Researcher: The target is a PadR family transcriptional regulator, with this sequence: MERNQGNLLQGTLDLLILKAIGDGEFHGLGIARRVEQITGDTFKVRPGSLFPALHRMEEAGWLKSFWGASENNRRAKYYRRTKAGERQLGVETEQWTTISRAIGHALKTT

The starting minibinder is: QPEIPEEELSEEEKNEAYVEAYEELAKRNVARGKAAGLSEAEIRAIAYNSSEEEIHEALQRAFRRVLARR

Folding the sequences together gives this model.
């Protein structure tokens, strides 16, 4: 999905990243794949959007990174959601619910 | 030097390269902001604000490093 105006699209990506990680641990491209999977391949996540978001979210304290082994014994940077990230997922979910309900109402209005 | 296409790297190698490239760019931008006297908030705003050319070049450097480690 191309970037749209305002923070709504940025907040949508943050929401999806927090949801995709859940209580697990994933490296960056793994997170991208999970976002695409949970959105039914509707939402395409590109590295140019993903990695800046991961860094920003780690600086905000919503994610924590660490080095771990990946397949073939190579090292990869993994991310996990923090407790603050869990709370932020709640915030982002409520914001999305509000927006989604408002748009749905508007589209039903004649 | 010839450009290395993404498809020559495995998914794990691409992930490693993306991490290295964006960390390199962020360090460079943070250093520039500090030298310019920017606040911490201003530095955070520019950390990932690199041109497409800078990103491409950083990715190419990272691709070469990752492949050299095979």
């Amino acid at each position: 999905m191309e970037r749209n105006q305002g923070n709504l699209l940025q907040g949508t990506l943050d929401l999806l990243i927090l949801k995709a990680i859940g209580d697990g641990e994933f490296h960056g491209l793994g997170i991208a794949r999970r976002v695409e999977q949970i959105t039914g391949d509707t939402f395409k996540v590109r590295p140019g959007s993903l990695f800046p978001a991961l860094h920003r979210m780690e600086e905000a304290g919503w994610l924590k990174s660490f080095w771990g082994a990946s397949e073939n014994n190579r090292r990869a940077k993994y991310y996990r959601r923090t407790k603050a990230g869990e709370r932020q997922l709640g915030v982002e979910t409520e914001q999305w619910t509000t927006i989604s309900r408002a748009i749905g109402h508007a589209l039903k209005t004649t | 030097q010839p450009e290395i296409p993404e498809e020559e790297l495995s998914e794990e190698e691409k992930n490693e390269a993306y991490v290295e490239a964006y960390e390199e760019l962020a360090k460079r931008n943070v250093a520039r902001g500090k030298a310019a006297g920017l606040s911490e908030a201003e530095i955070r705003a520019i950390a990932y604000n690199s041109s497409e050319e800078e990103i491409h070049e950083a990715l190419q450097r990272a691709f070469r490093r990752v492949l050299a480690r095979r």

Modeller: Every structure and binding effect discussed here is a computational prediction, not a measurement.

Researcher: The first trial changes N to L at binder position 15. N15, in helix 1, rests against target H27 and L29 and hydrogen bonds to the backbone of G28 and L29. Should this count as a gain-of-binding variant?

Modeller: No, it is predicted to lose binding, and the starting design remains the parent. The variant cannot be placed reliably on the target. Leucine's side chain cannot form hydrogen bonds, so the binder probably loses an anchor.

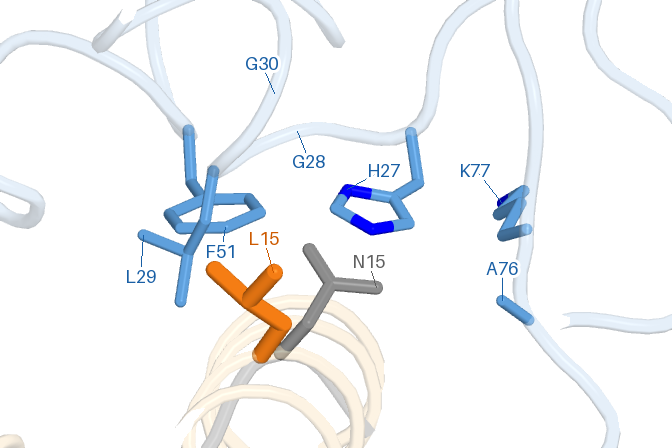
N to L at position 15, overlaid on the parent's pose, with the old side chain gray, the new one orange and target residues including H27, G28 and L29 blue. Throughout, dashed lines are the polar contacts of just the one model drawn; the text goes by what most predictions agree on, which may be fewer bonds.

Researcher: Next is Y to F at position 48, a binder loop residue lying against target P52 and H55. Does the binder stick better?

Modeller: Yes, predicted binding improves greatly, and this becomes the parent. F48 keeps both contacts. Elsewhere, binder Y18 gains target L29 and binder Y22 gains target P47 and G48, while binder R44 leaves target E59. Removing the hydroxyl may let the ring sit more comfortably and helix 1 settle closer.

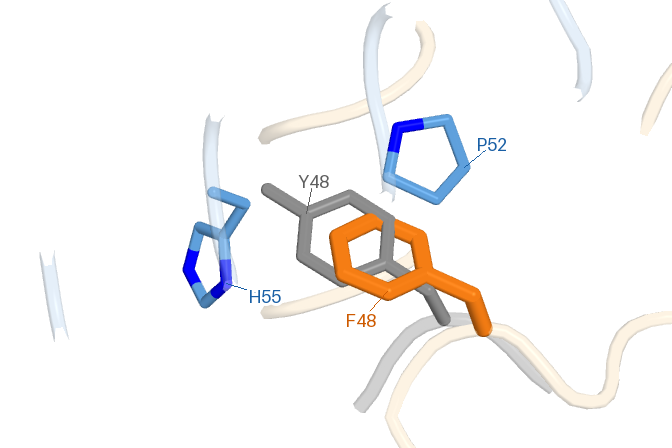
Y to F at position 48, with target P52 and H55.

Researcher: Binder E12 hydrogen bonds to target S70 and the backbone of E71, while lying against E71 and near its negative charge. Does E to Q at position 12 gain or lose affinity relative to the parent?

Modeller: It loses predicted affinity. Q12 still touches both residues, but the hydrogen bonds are gone. Those bonds apparently outweigh the benefit of relieving the charge repulsion.

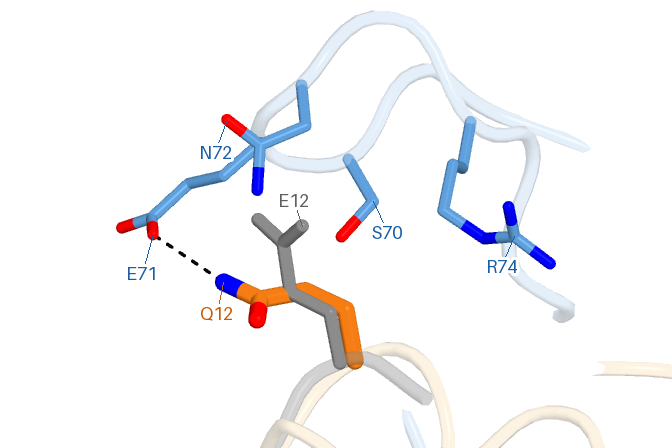
E to Q at position 12, with target S70, E71, N72 and R74.

Researcher: Binder L59, in helix 3, has no consistent contact with the target. Does L to E at position 59 weaken or strengthen binding?

Modeller: It strengthens computed binding and is carried forward alongside F48. The glutamate has no consistent partner on the target either, so contacts do not explain the gain. An effect on the binder's own helix or overall charge is possible.

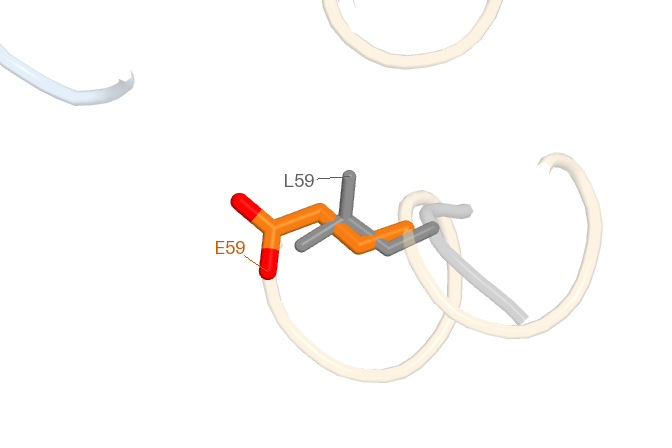
L to E at position 59, with no target residue near enough to draw.

Researcher: Binder Y22, in helix 1, covers target P47, G48, F51 and P52. Does Y to R at position 22 weaken or strengthen the association?

Modeller: It is predicted to weaken it severely, and no dependable bound arrangement emerges. The prolines and phenylalanine form a nonpolar surface that probably suits a broad aromatic ring much better than a flexible, charged side chain.

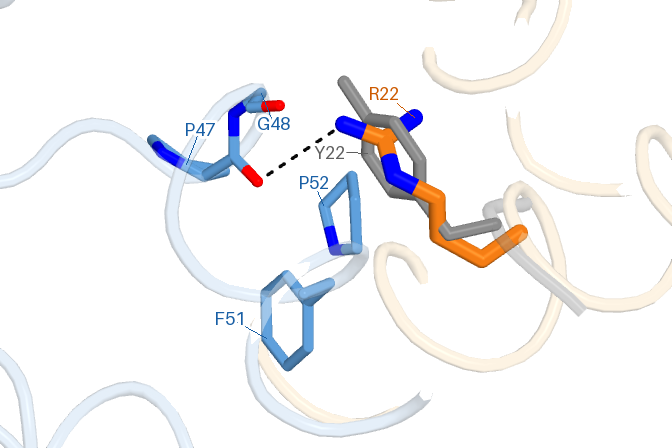
Y to R at position 22, with target P47, G48, F51 and P52.

Researcher: F to Y at position 48 returns the hydroxyl to the ring that touches target P52 and H55. Is this a gain-of-binding variant?

Modeller: No, modelled binding falls, so F48 stays. The tyrosine keeps target H55 and reaches R56, but loses P52. Its hydroxyl may favor a more polar setting, drawing the ring off the proline.

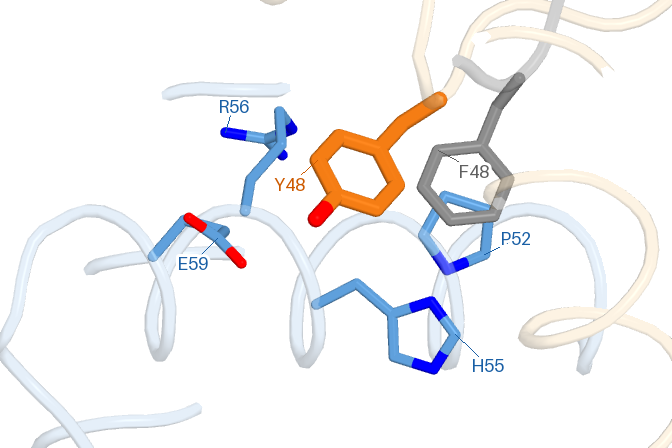
F to Y at position 48, with target P52, H55, R56 and E59.

Researcher: Binder K14, in helix 1, only grazes target L29. Does K to I at position 14 make the binder hold on better?

Modeller: No, predicted binding is much worse. I14 does settle against target L29, so the contacts leave the loss unexplained. Lysine's charge may matter, or the beta-branched isoleucine may suit the helix poorly.

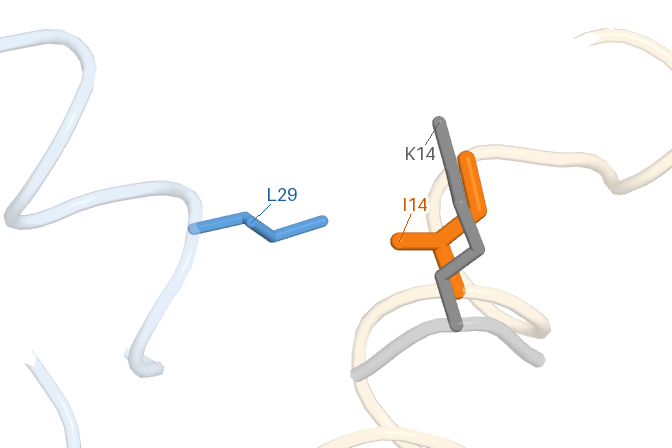
K to I at position 14, with target L29.

Researcher: Binder Y18, also in helix 1, sits against target L29, P47 and F51. Explain whether Y to W at position 18 gains or loses affinity.

Modeller: It is expected to lose affinity. W18 touches the same residues, and binder E12 gains a contact with target E71. The larger double ring probably fits this site less well, even with its partners preserved.

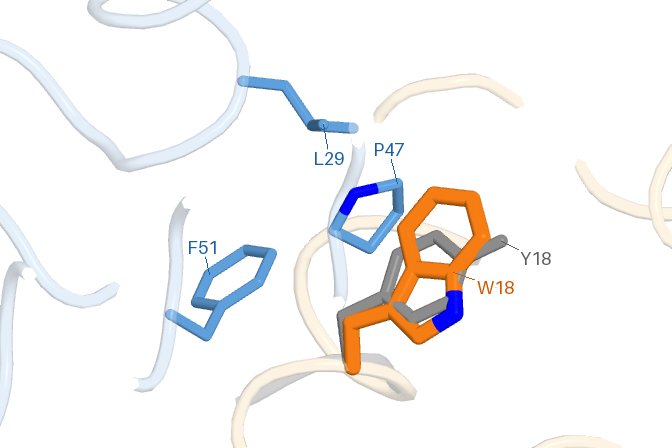
Y to W at position 18, with target L29, P47 and F51.

Researcher: Y to Q at position 18 puts an amide in place of that ring beside target L29, P47 and F51. Does it weaken or strengthen binding?

Modeller: It sharply weakens predicted binding, leaving the binder's placement uncertain. Glutamine is smaller and more polar, and likely covers these hydrophobic side chains poorly.

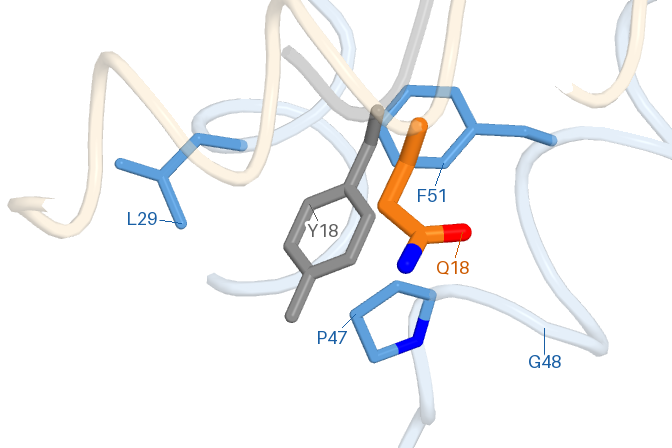
Y to Q at position 18, with target L29, P47, G48 and F51.

Researcher: Now N to L at position 15 is made in the parent carrying F48 and E59. The asparagine still touches target H27 and L29 and bonds to the backbone of G28 and L29. Is the association weaker or stronger?

Modeller: Far weaker in the prediction, again without a reliable bound structure. The gains elsewhere do not seem to replace this anchor. Leucine is close to asparagine in size, but could leave the target's backbone groups buried without partners.

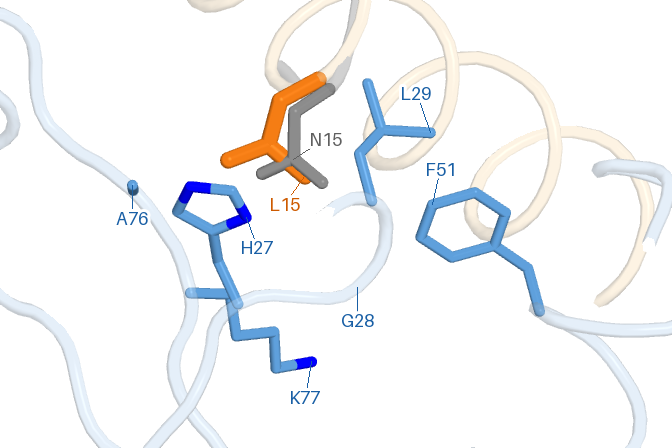
N to L at position 15, with target residues including H27, G28 and L29.

Researcher: N to A at position 15 leaves just a methyl group where the asparagine meets target H27, G28 and L29. Should that be considered a gain of binding?

Modeller: No, it is a predicted loss, though milder than leucine's in this parent. A15 touches target H27 and L29 without the backbone hydrogen bonds. Binder E11 picks up target H27, and binder K14 picks up target L29. Alanine seems easier to accommodate than leucine, but both results point to the amide's bonds as important.

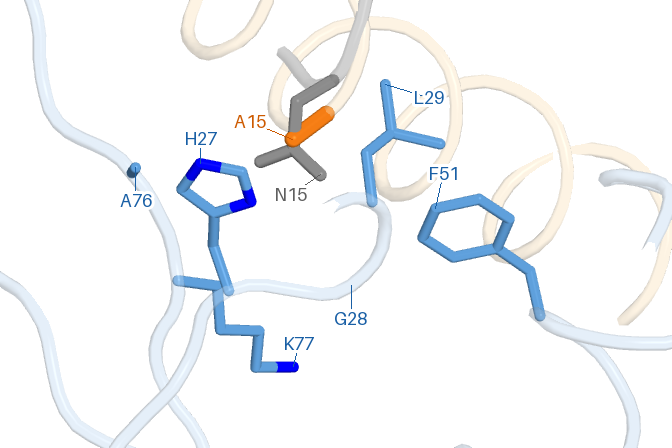
N to A at position 15, with target residues including H27, G28 and L29.

Researcher: Y to L at position 18 swaps the ring on target L29, P47 and F51 for an aliphatic side chain. Does the binder stick better?

Modeller: No, computed binding is worse. L18 keeps those partners, and binder Y22 adds a hydrogen bond to the backbone of target G48. Leucine and tryptophan both cost less than glutamine, suggesting that the site needs a hydrophobic group and prefers tyrosine's shape.

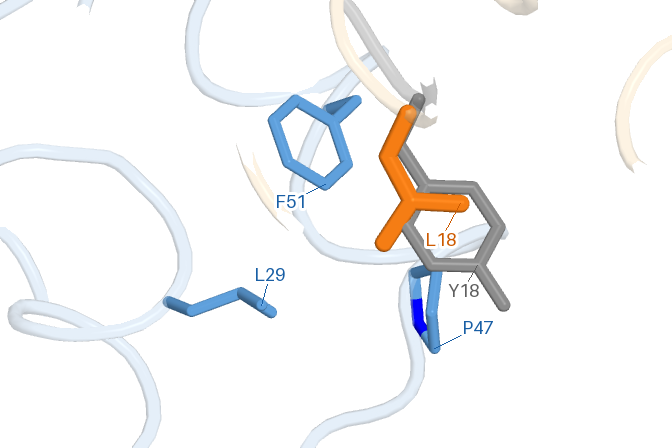
Y to L at position 18, with target L29, P47 and F51.

Researcher: F to E at position 48 places a negative charge where the ring meets target P52 and H55. Does it gain or lose affinity against the parent?

Modeller: It loses modelled affinity. E48 keeps target P52 and forms a salt bridge with R56, but gives up H55. The charge pair apparently cannot make up for the lost aromatic packing.

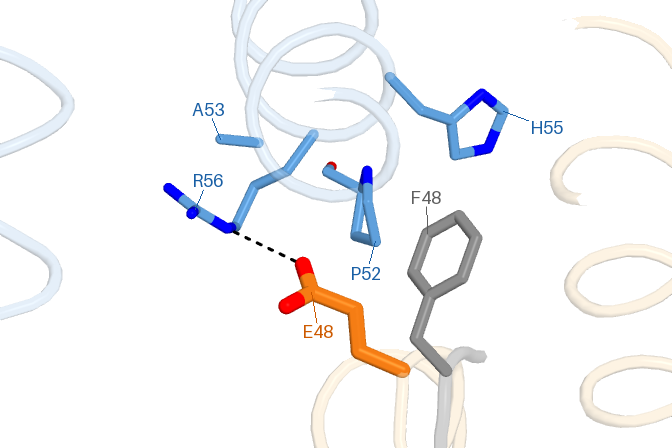
F to E at position 48, with target P52, A53, H55 and R56.

Researcher: F to S at position 48 replaces the same ring on target P52 and H55 with a small polar group. Does that weaken or strengthen binding?

Modeller: It weakens predicted binding. S48 touches only target P52, and binder R69 no longer sits near the similarly charged target R74. Serine is probably too short to span target P52 and H55, which phenylalanine does in this parent and none of its replacements manages.

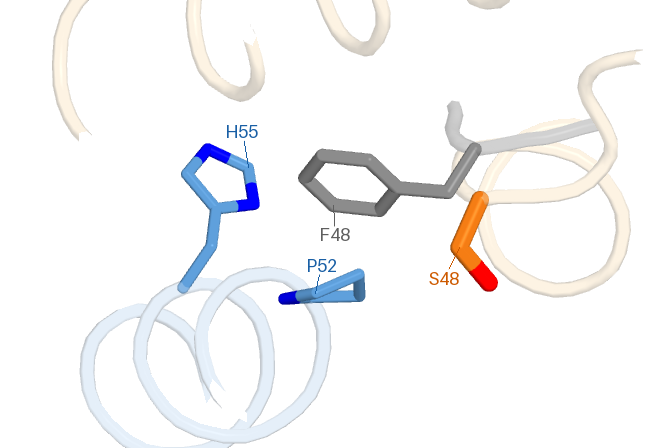
F to S at position 48, with target P52 and H55.

Researcher: Binder A26, in helix 1, just brushes target H55. Does A to R at position 26 weaken or strengthen the association?

Modeller: It greatly strengthens the predicted association, and this is the new parent. R26 lies against target H55. Binder E12 gains a hydrogen bond to target H27, and binder Y22 gains one to the backbone of target G48, while binder E23 loses its salt bridge to target K77. Arginine makes no salt bridge here, so the benefit may come from its reach and the accompanying adjustments along the helix.

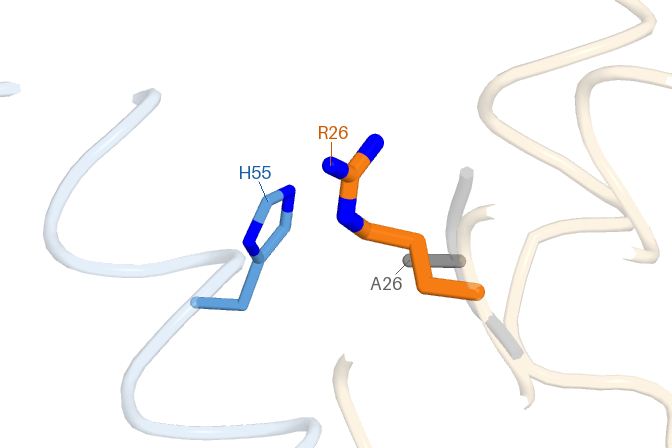
A to R at position 26, with target H55.

Researcher: Binder V19, in helix 1, touches target F51. Is V to E at position 19 a gain-of-binding variant?

Modeller: No, predicted binding is about the same, and the parent keeps valine. E19 retains target F51, touches K77 and hydrogen bonds to Y79. The added interactions may just offset the cost of partly removing a charge from water.

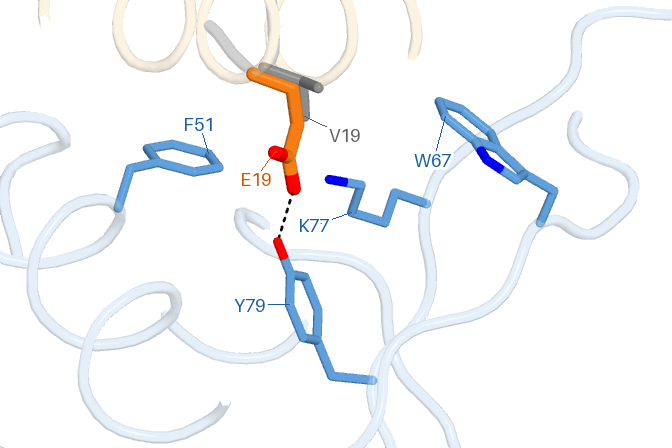
V to E at position 19, with target F51, W67, K77 and Y79.

Researcher: Binder E16, in helix 1, forms a salt bridge with target R74. Does E to Y at position 16 make the binder stick better?

Modeller: No, it is predicted to bind much worse, so E16 stays. Y16 loses the bridge and only skims target R75, while binder E12 loses its hydrogen bond to target H27. A neutral ring probably cannot replace the charge pairing on this basic patch.

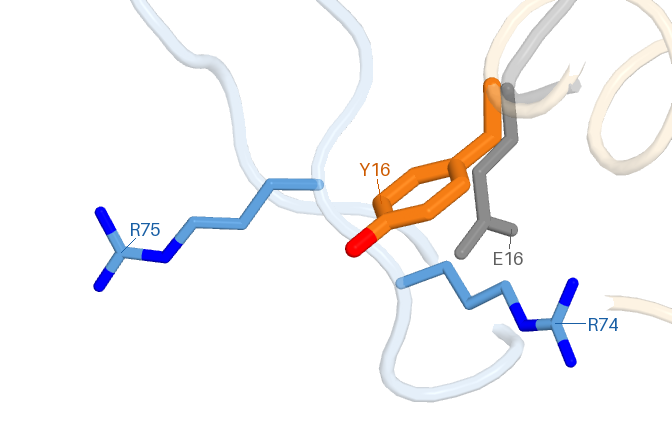
E to Y at position 16, with target R74 and R75.

Researcher: Which design ranks best overall?

Modeller: The one combining Y to F at position 48, L to E at position 59 and A to R at position 26. Its predicted binding is far better than the starting design's, and its interface is modelled with confidence. Its sequence is: QPEIPEEELSEEEKNEAYVEAYEELRKRNVARGKAAGLSEAEIRAIAFNSSEEEIHEAEQRAFRRVLARR

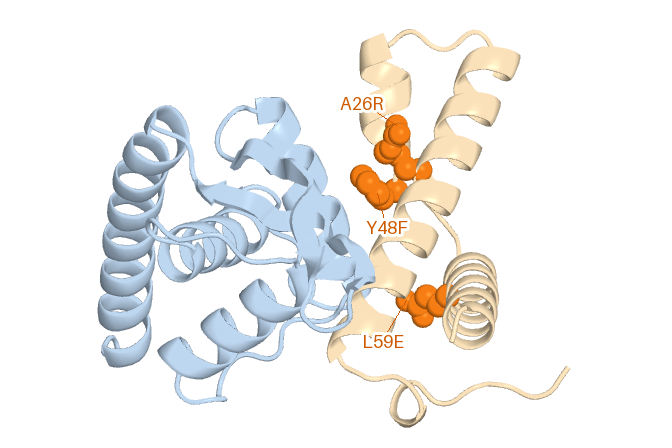
The whole final complex, with the target pale blue, the binder pale orange and side chains that differ from the start as orange spheres.

Researcher: What does this target want from a binder?

Modeller: The predictions favor an interface carried mainly by helix 1. Binder N15 supplies an amide for the backbone of target G28 and L29, while binder Y18 and Y22 lay aromatic rings across the surface around target P47 and F51. Target P52 and H55 favor phenylalanine at binder position 48, with the long arginine at position 26 also reaching H55.

They favor glutamate at binder position 12 for hydrogen bonding, at 16 for pairing with target R74, and at 59 for reasons the contacts do not reveal. Position 19 accepts either valine or glutamate.

On the binder, they argue against nonpolar replacements at 15, swapping the tyrosines at 18 and 22, polar groups at 48, neutralizing 12 or 16, and isoleucine at 14. An added contact alone does not ensure better predicted binding, especially when it costs an existing hydrogen bond or a well-seated ring.